Sequence variants of a minibinder against a thioredoxin-dependent peroxiredoxin

The target was a thioredoxin-dependent peroxiredoxin from Actinomycetota.

Target sequence: MNVGVGDRAPDFELPGTSGERLSLSQFAGKPVVLVFYPGDDTPVCTRQLTSYNDELNRFDGLGATVLGISPQDIDSHERFAAKHGFSFPLLADTDKAVASLYGTLGPLGFTRRSVFIVDGDGVIRYAHRAIAGLTFRSVDELVGVLESLR

Starting binder sequence: GIEEFEEWREYPEEFLDDVLYMKSITPEEFEELDEEDKEEYRMFMRLFEEFRRKYGSDDAFRFLLYLLEKARQ

Predicted structure:
């Protein structure tokens, strides 16, 4: 049973870039954009995260925190973020437990590209799980959802 | 475009995962997809049916090779 819009977002705590462990619950009171992606340094993931980073001020202006989540370890995440100048945290879900909790694992256990928006009350207001992983949901779409929550 | 298939060339296991997932989508699940996802699924299935017609196969790895060859053209 996969969590979806209207459900309480499962809490978690993961290591993140910049050396902190981050939990979903620490952002209570503000929206959070959870960006599950299959792999560091892959072309679609790079384009997606670069797109979000390039317009990060739009998320910040709405009080929203962006968190990237993928199975690669912290060393990989830190290299990926440094290479592309990502200003938002990348969290290491090395055992894929958080991806499993959010129902984002494919049939062979790969993390499917997925985006969730969790409101300040901890409720999922947007959920998209990619069918092919070749495209990603735009900043305009995600910002539109965040604006609708205000 | 060629860049869409190049990711799969480097990460063939992720492609196999995607193919298996897409083949598992039921008509009921398809109807619940948004239009962007429906268009992506339709494109994928058209390419997969073309592959099946040409090679008489439904093997996901062979389909990947077909897509990579097609992208070069």
């Amino acid at each position: 049973m996969n969590v979806g819009v209207g459900d309480r977002a499962p809490d978690f705590e993961l290591p993140g870039t910049s050396g902190e462990r981050l939990s979903l619950s620490q952002f209570a009171g503000k929206p959070v954009v959870l960006v599950f992606y299959p792999g560091d340094d892959t072309p679609v993931c790079t384009r997606q995260l670069t797109s979000y980073n390039d317009e990060l001020n739009r998320f910040d202006g709405l009080g929203a925190t962006v968190l990237g989540i993928s199975p690669q370890d912290i060393d990989s995440h830190e290299r990926f973020a440094a290479k592309h100048g990502f200003s938002f945290p990348l969290l290491a879900d090395t055992d894929k437990a958080v991806a499993s909790l959010y129902g984002t694992l494919g049939p062979l256990g790969f993390t499917r590209r997925s985006v969730f928006i969790v409101d300040g009350d901890g409720v999922i207001r947007y959920a998209h799980r990619a069918i092919a992983g070749l495209t990603f949901r735009s900043v305009d779409e995600l910002v539109g959802v965040l604006e609708s929550l205000r | 475009g060629i860049e869409e298939f190049e990711e799969w060339r480097e990460y063939p296991e992720e492609f196999l995962d995607d193919v298996l997932y897409m083949k598992s989508i039921t008509p009921e699940e398809f109807e619940e997809l948004d239009e962007e996802d429906k268009e992506e699924y339709r494109m994928f299935m058209r390419l997969f049916e073309e592959f099946r017609r040409k090679y008489g196969s439904d093997d996901a790895f062979r389909f990947l090779l077909y897509l990579l060859e097609k992208a070069r053209q």

All structures and effects on binding described here were computed by a prediction model, not measured in a laboratory.

1. With arginine in place of Glu36 and leucine in place of Glu40, both in helix 4, the binder was predicted to bind more strongly than the starting design. Glu36 had lain near the like-charged target Glu141, whereas arginine formed a salt bridge with it, despite lying against target Arg137. Leu40 kept the contact with target Ile131 but not Ala132. Relieved repulsion and a better hydrophobic match may both have helped. This variant became the working design.

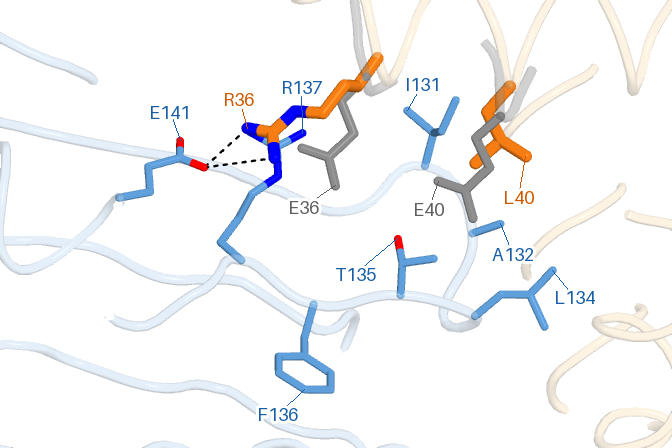
Arginine in place of Glu36 and leucine in place of Glu40 near target Ile131, Arg137 and Glu141, with old side chains gray, new ones orange and target residues blue. The close-ups each come from a single predicted structure, whose polar contacts are dashed; some don't hold up in repeat predictions, and the text doesn't count them.

2. For tyrosine in place of Glu4 and methionine in place of Arg36, the model indicated impaired binding. Tyr4, in helix 1, rested on target Leu134, which glutamate had only grazed. Met36, however, made no lasting contact, and losing the salt bridge to target Glu141 may have outweighed that gain. Neither change was kept.

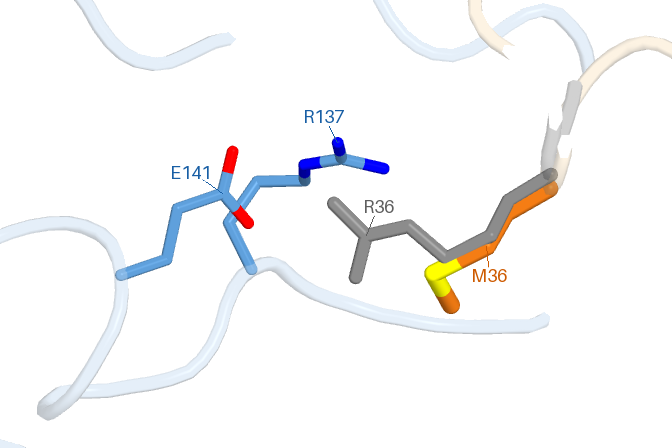
Methionine in place of Arg36, with target Arg137 and Glu141.

3. With arginine in place of Glu7, lysine in place of Glu13, tryptophan in place of Leu20 and glutamate in place of Met22, predicted binding suffered severely. The model could not place the binder reliably. Glu7 had paired with target Arg47, while the other residues, in helix 2, had covered target Pro107, Leu108, Phe110, Ile131 and Ala132. Charge reversal, added bulk or a charge on a nonpolar surface could each have been responsible. The variant was discarded.

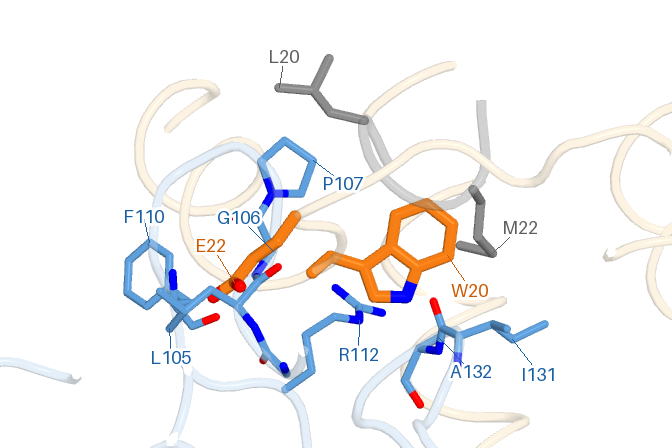
Tryptophan in place of Leu20 and glutamate in place of Met22, overlaid on the earlier pose near target Pro107, Ile131 and Ala132.

4. Methionine in place of Phe5, isoleucine in place of Glu7, tryptophan in place of Ile25 and glutamine in place of Arg36 together strongly disfavored binding in the model. Met5 lost the contact with target Leu134, and the salt bridges to target Arg47 and Glu141 disappeared. Trp25, in the loop after helix 2, still reached target Ile131. The losses probably added up, and the working design stayed unchanged.

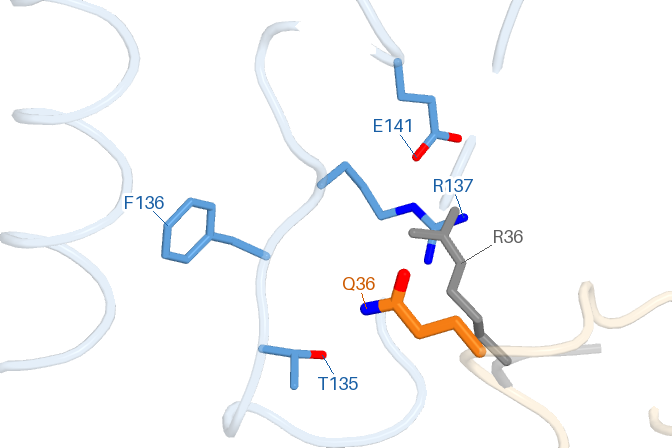
Glutamine in place of Arg36, with target Thr135, Arg137 and Glu141.

5. The model suggested that glutamine in place of Glu7 and glutamate in place of Tyr41 left affinity lower than before. Gln7 exchanged the salt bridge to target Arg47 for contacts with target Pro43 and Val44, including a hydrogen bond to the Val44 backbone. Glu41, in helix 4, set a charge against the nonpolar target Ile131, a plausible penalty. Both changes were dropped.

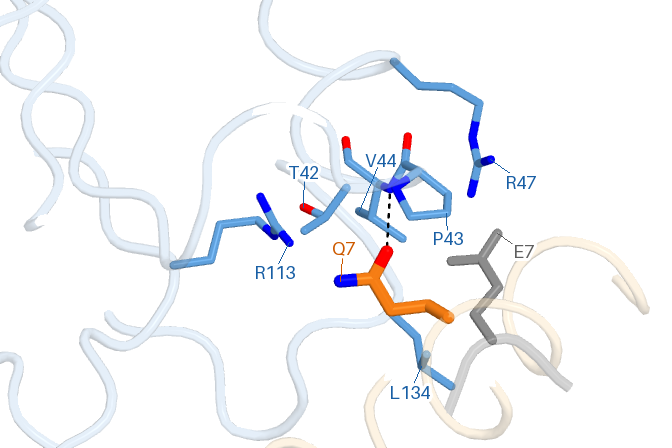
Glutamine in place of Glu7, with target Pro43, Val44 and Arg47.

6. With threonine in place of Asp17, isoleucine in place of Asp18 and isoleucine in place of Tyr21, the interface was predicted to become far weaker. No dependable binding arrangement emerged. Both aspartates had formed salt bridges with target Arg112 and hydrogen bonds to target loop backbone, and Tyr21 had spanned target Pro107, Arg112 and Ile131. The new side chains were uncharged and β-branched, so they may also have destabilized helix 2. None was retained.

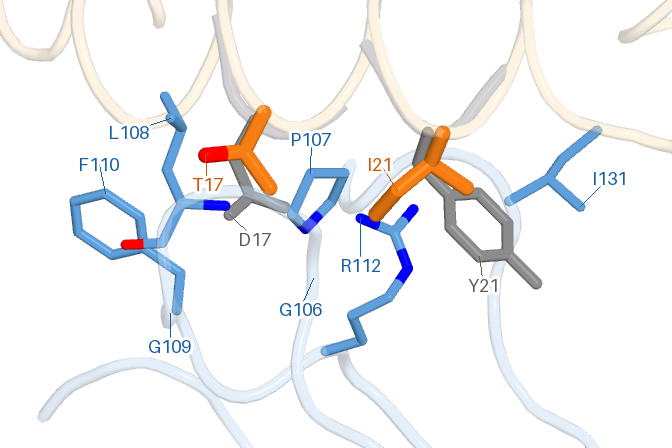
Threonine in place of Asp17 and isoleucine in place of Tyr21, overlaid on the earlier pose near target Pro107, Arg112 and Ile131.

7. Given valine in place of Glu13, leucine in place of Tyr21 and lysine in place of Arg36, the binder was expected to bind much less strongly. Val13 and Leu21 touched the same target residues as their predecessors, although leucine may have filled the space less well than an aromatic ring. Lys36 kept the charge but not the bridge to target Glu141, and binder Asp37 lost its bridge to target Arg137. The variant was set aside.

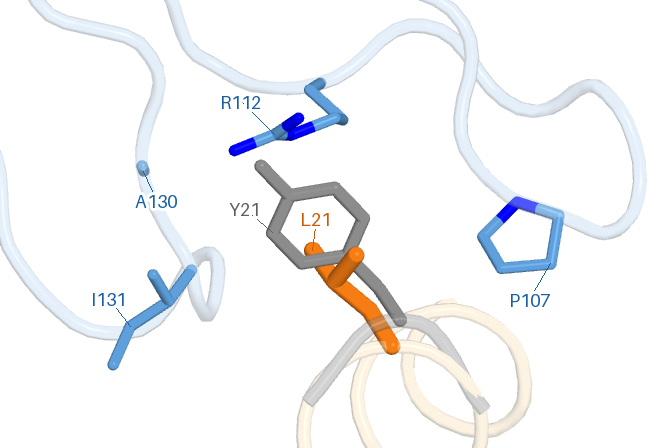
Leucine in place of Tyr21, with target Pro107, Arg112 and Ile131.

8. For phenylalanine in place of both Met22 and Tyr41, the prediction was impaired binding. Phe22 still lay on target Ile131 and Ala132, and Phe41, like tyrosine, only brushed Ile131. Binder Trp8 lost contact with target Ala132, but the contacts otherwise offered little explanation. The working design was retained.

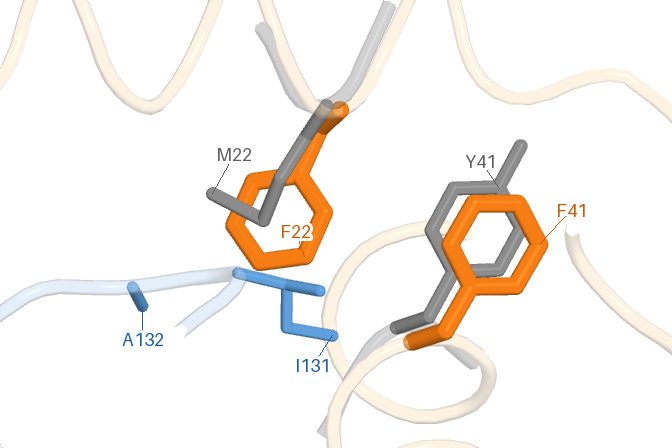
Phenylalanine in place of Met22 and Tyr41, with target Ile131 and Ala132.

9. With tryptophan in place of Glu4, valine in place of Glu7, tryptophan in place of Leu16 and threonine in place of Ile25, modelled binding suffered. The tryptophans settled on target Leu134 and Leu108, respectively, and Val7 traded the bridge to target Arg47 for contact with target Val44. The smaller Thr25 largely withdrew from target Ile131, and binder Phe5 left target Leu134. These hydrophobic losses may have outweighed the gains, and nothing was carried forward.

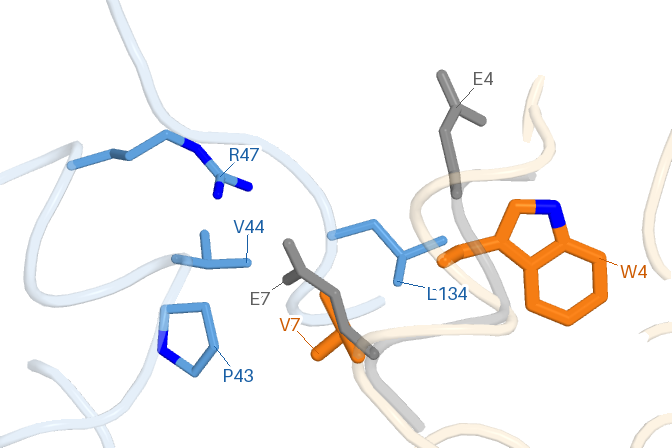
Valine in place of Glu7 and tryptophan in place of Glu4, with target Val44, Arg47 and Leu134.

10. Tryptophan in place of Tyr21, phenylalanine in place of Met22, glutamine in place of Arg36 and asparagine in place of Asp37 strongly disfavored predicted binding. The binder's position became uncertain. Larger rings may have crowded target Ile131, while the neutral amides could not reproduce the salt bridges of Arg36 to target Glu141 and Asp37 to target Arg137. The variant was not adopted.

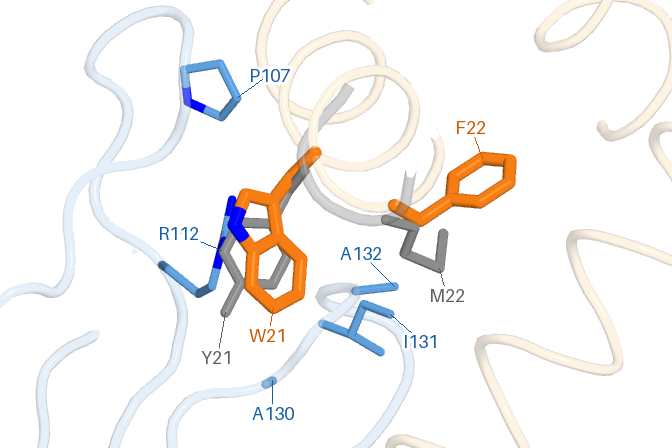
Tryptophan in place of Tyr21 and phenylalanine in place of Met22, with target Pro107, Arg112, Ile131 and Ala132.

11. The model suggested that methionine in place of Glu4, tyrosine in place of Trp8, lysine in place of Glu29 and glutamate in place of Leu65 left affinity higher than before. Met4 and Tyr8 both lay against target Leu134, as binder Glu7 now did. A closer fit there may have offset the hydrogen bonds that binder Asp17 lost to the target backbone at Gly109 and Phe110. Positions 29 and 65, in helices 3 and 5, made no persistent target contact, so any contribution was presumably indirect. This variant became the working design.

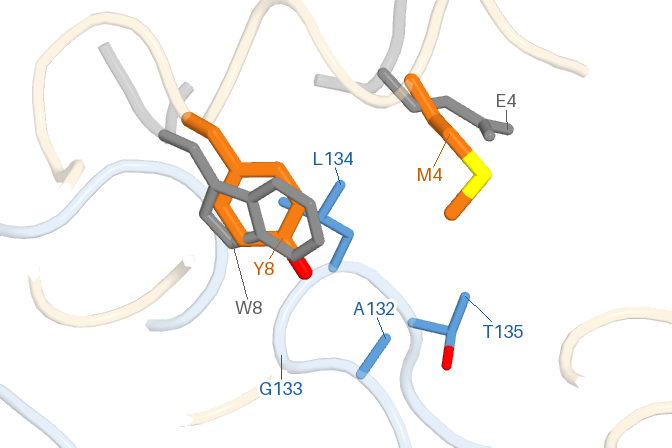
Tyrosine in place of Trp8 and methionine in place of Glu4, with target Ala132, Gly133 and Leu134.

12. With tyrosine in place of Leu16, serine in place of Asp17 and glutamine in place of Leu33, the predicted interface was neither appreciably stronger nor weaker. Tyr16 scarcely reached target Leu108, while Gln33, in the loop before helix 4, stayed on target Ile131. Target Arg112 lost its bridges to binder positions 17 and 18. Ser17 hydrogen-bonded to the backbone of target Pro107 and binder Tyr11 reached target Pro38 and Phe110, perhaps compensating. The changes were not kept.

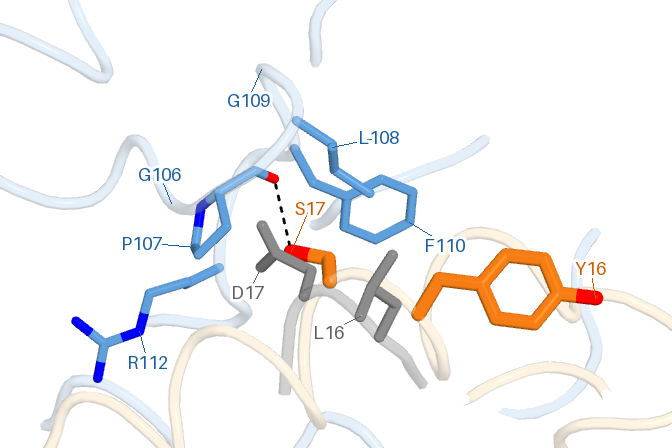
Serine in place of Asp17 and tyrosine in place of Leu16, with target Pro107, Leu108, Phe110 and Arg112.

13. Given phenylalanine in place of Met4, asparagine in place of Asp17 and glutamate in place of Leu40, the binder was predicted to bind far less strongly. Phe4 remained on target Leu134, and Asn17 preserved aspartate's loop contacts. The bridges to target Arg112 vanished, but variant 12 had tolerated that. Glu40 left target Ile131 to hydrogen-bond with target Thr135, so lost hydrophobic cover may have contributed. The variant was discarded.

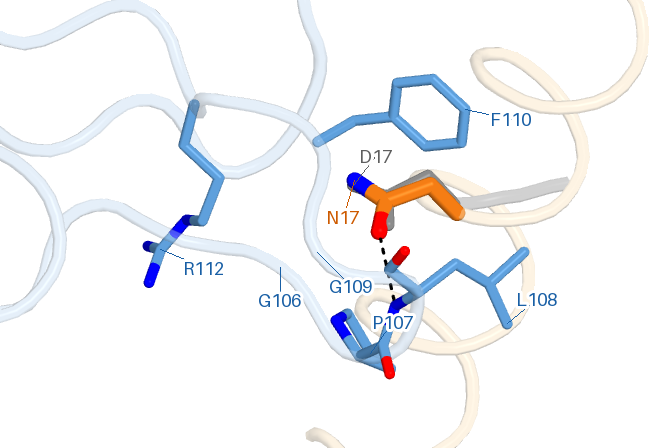
Asparagine in place of Asp17, with target Leu108, Phe110 and Arg112.

14. For leucine in place of Met4, glutamine in place of Leu20 and tryptophan in place of Asp34, the model indicated greatly impaired binding. Leu4 still met target Leu134. Gln20 put a polar amide on target Pro107 and Leu108, and binder Leu16 lost contact with that leucine. Trp34, in the loop before helix 4, reached target Ile131 but gave up the bridge to target Arg137. The changes at 20 and 34 were the likelier causes, and the working design stood.

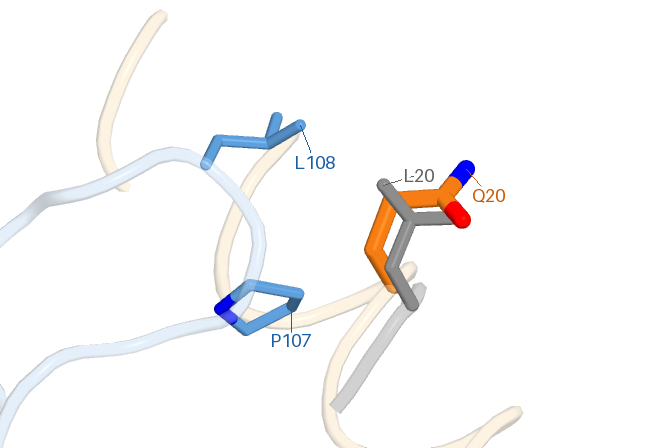
Glutamine in place of Leu20, with target Pro107 and Leu108.

15. With glutamate in place of Asp18, leucine in place of Arg36 and methionine in place of Tyr41, computed binding suffered. The longer Glu18 kept its hydrogen bond to the backbone of target Gly133 but missed target Arg112. Leu36 could not pair with target Glu141, and binder Asp37 lost its bridge to target Arg137. Met41 gained contact with target Ile131 while binder Leu40 lost it, apparently leaving little to offset the missing charge pairs. These changes were dropped.

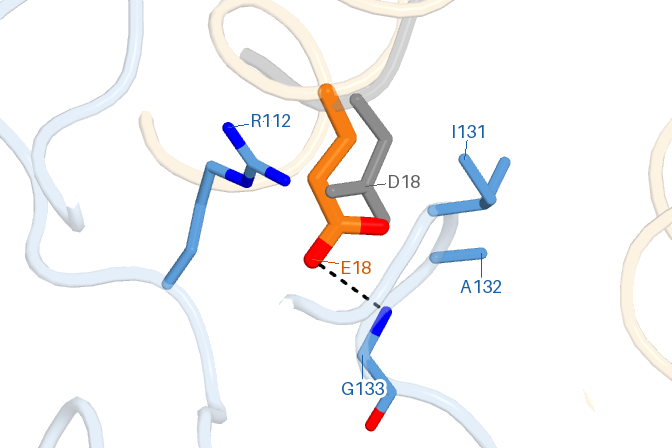
Glutamate in place of Asp18, with target Arg112, Ala132 and Gly133.

16. Leucine in place of Ile25 and tyrosine in place of Asp34 strongly disfavored binding in the prediction. Leu25, although an isomer of isoleucine, no longer held target Ile131. Tyr34 lay across target Tyr126, His128 and Arg137 but could not form the salt bridge. As in variant 14, aromatic contact seemed a poor substitute for that charge, though the change was not tested alone. The working design was retained.

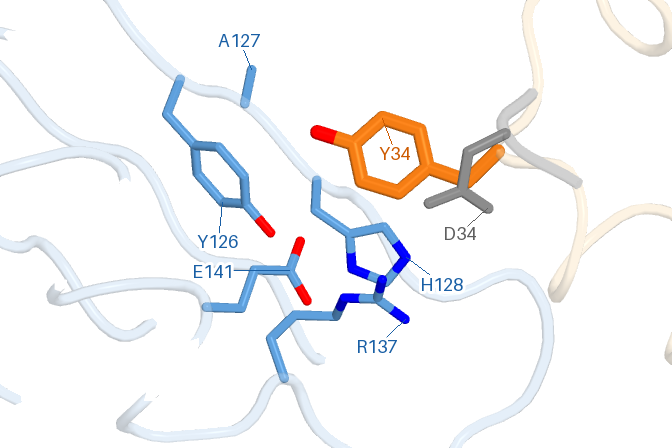
Tyrosine in place of Asp34, with target Tyr126, His128 and Arg137.

17. The model suggested that arginine in place of Glu14 and glutamine in place of Arg36 left affinity about where it was. Arg14, in helix 2, added target Pro38 to the existing contact with Phe110. Gln36 replaced the bridge to target Glu141 with a hydrogen bond to target Arg137, which also removed a like-charge encounter. The bridge thus appeared dispensable when other contacts compensated. Neither change was carried forward.

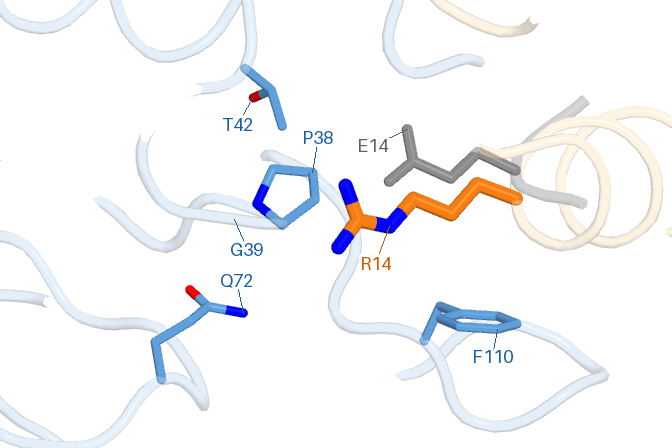
Arginine in place of Glu14, with target Pro38 and Phe110.

18. With valine in place of Glu7, glutamine in place of Glu14 and leucine in place of Met22, the interface was predicted to become stronger. Val7 sat on target Val44, giving up target Arg47 and Leu134. Gln14 only skimmed target Pro38 and Phe110, and Leu22 kept target Ile131 but not Ala132. The contacts did not readily explain the gain, and Val7 had also appeared in the weaker variant 9, so no single change could be credited. This variant became the working design.

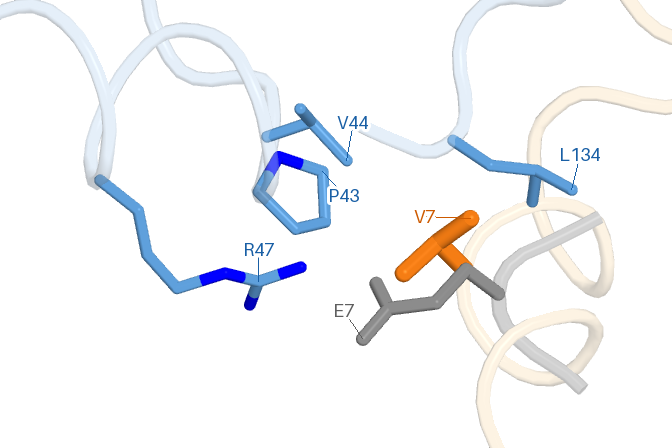
Valine in place of Glu7, with target Pro43, Val44 and Arg47.

19. Given aspartate in place of Glu10, serine in place of Asp17 and asparagine in place of Asp59, the binder was expected to bind about as strongly. Loop positions 10 and 59 had no stable target contact before or after. Ser17 again hydrogen-bonded to the backbone of target Pro107 as the bridges to target Arg112 were lost, and binder Tyr21 gained a hydrogen bond to that arginine. The exchange appeared roughly even, and the working design was retained.

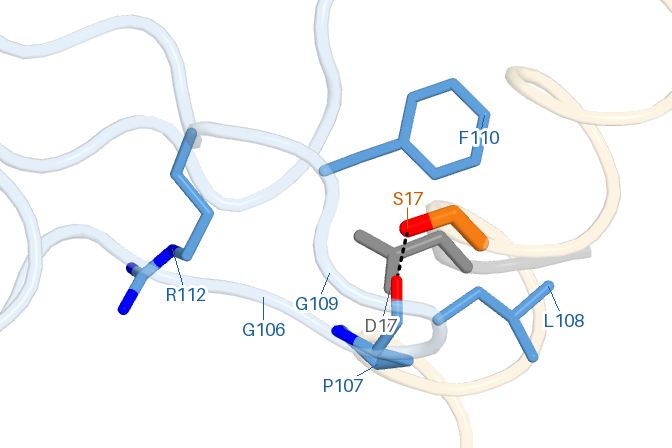
Serine in place of Asp17, with target Pro107, Phe110 and Arg112.

Variant 18, which incorporated the changes of variants 1 and 11, was the best design overall. It was predicted to bind far more strongly than the starting design, with a confidently modelled interface.

Final binder sequence: GIEMFEVYREYPEQFLDDVLYLKSITPEKFEELDERDKELYRMFMRLFEEFRRKYGSDDAFRFLEYLLEKARQ

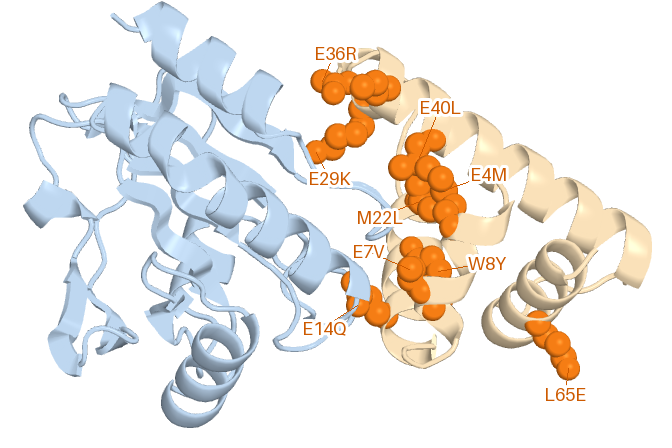
The final complex, with the target pale blue, the binder pale orange and side chains differing from the start as orange spheres.

The predictions favored hydrophobic cover of the target's loops, supported by complementary charges, although changes were always made in groups and individual preferences remain inferences. Binder Tyr21 and the aliphatic Leu22, Ile25, Leu33 and Leu40 surrounded target Ile131. Binder Leu16 and Leu20 covered target Leu108, with Leu20 also on Pro107. Binder Met4, Phe5 and Tyr8 gathered on target Leu134, while Val7 and Tyr11 met the target segment from Thr42 to Val44.

Among polar positions, the predictions favored aspartate at binder position 18, facing target Arg112 and Gly133, and at 34 and 37, facing target Arg137. Position 17 accepted aspartate or serine, each hydrogen-bonding to target loop backbone. Arginine suited position 36, opposite target Glu141, although glutamine was tolerated in one setting.

The predictions argued against replacing binder Leu20, Tyr21, Ile25 or Tyr41, even with other hydrophobic residues, and against aromatic side chains at 4, 22 or 34. Acidic residues at 22, 40 or 41, beside target Ile131, likewise accompanied weaker predicted binding.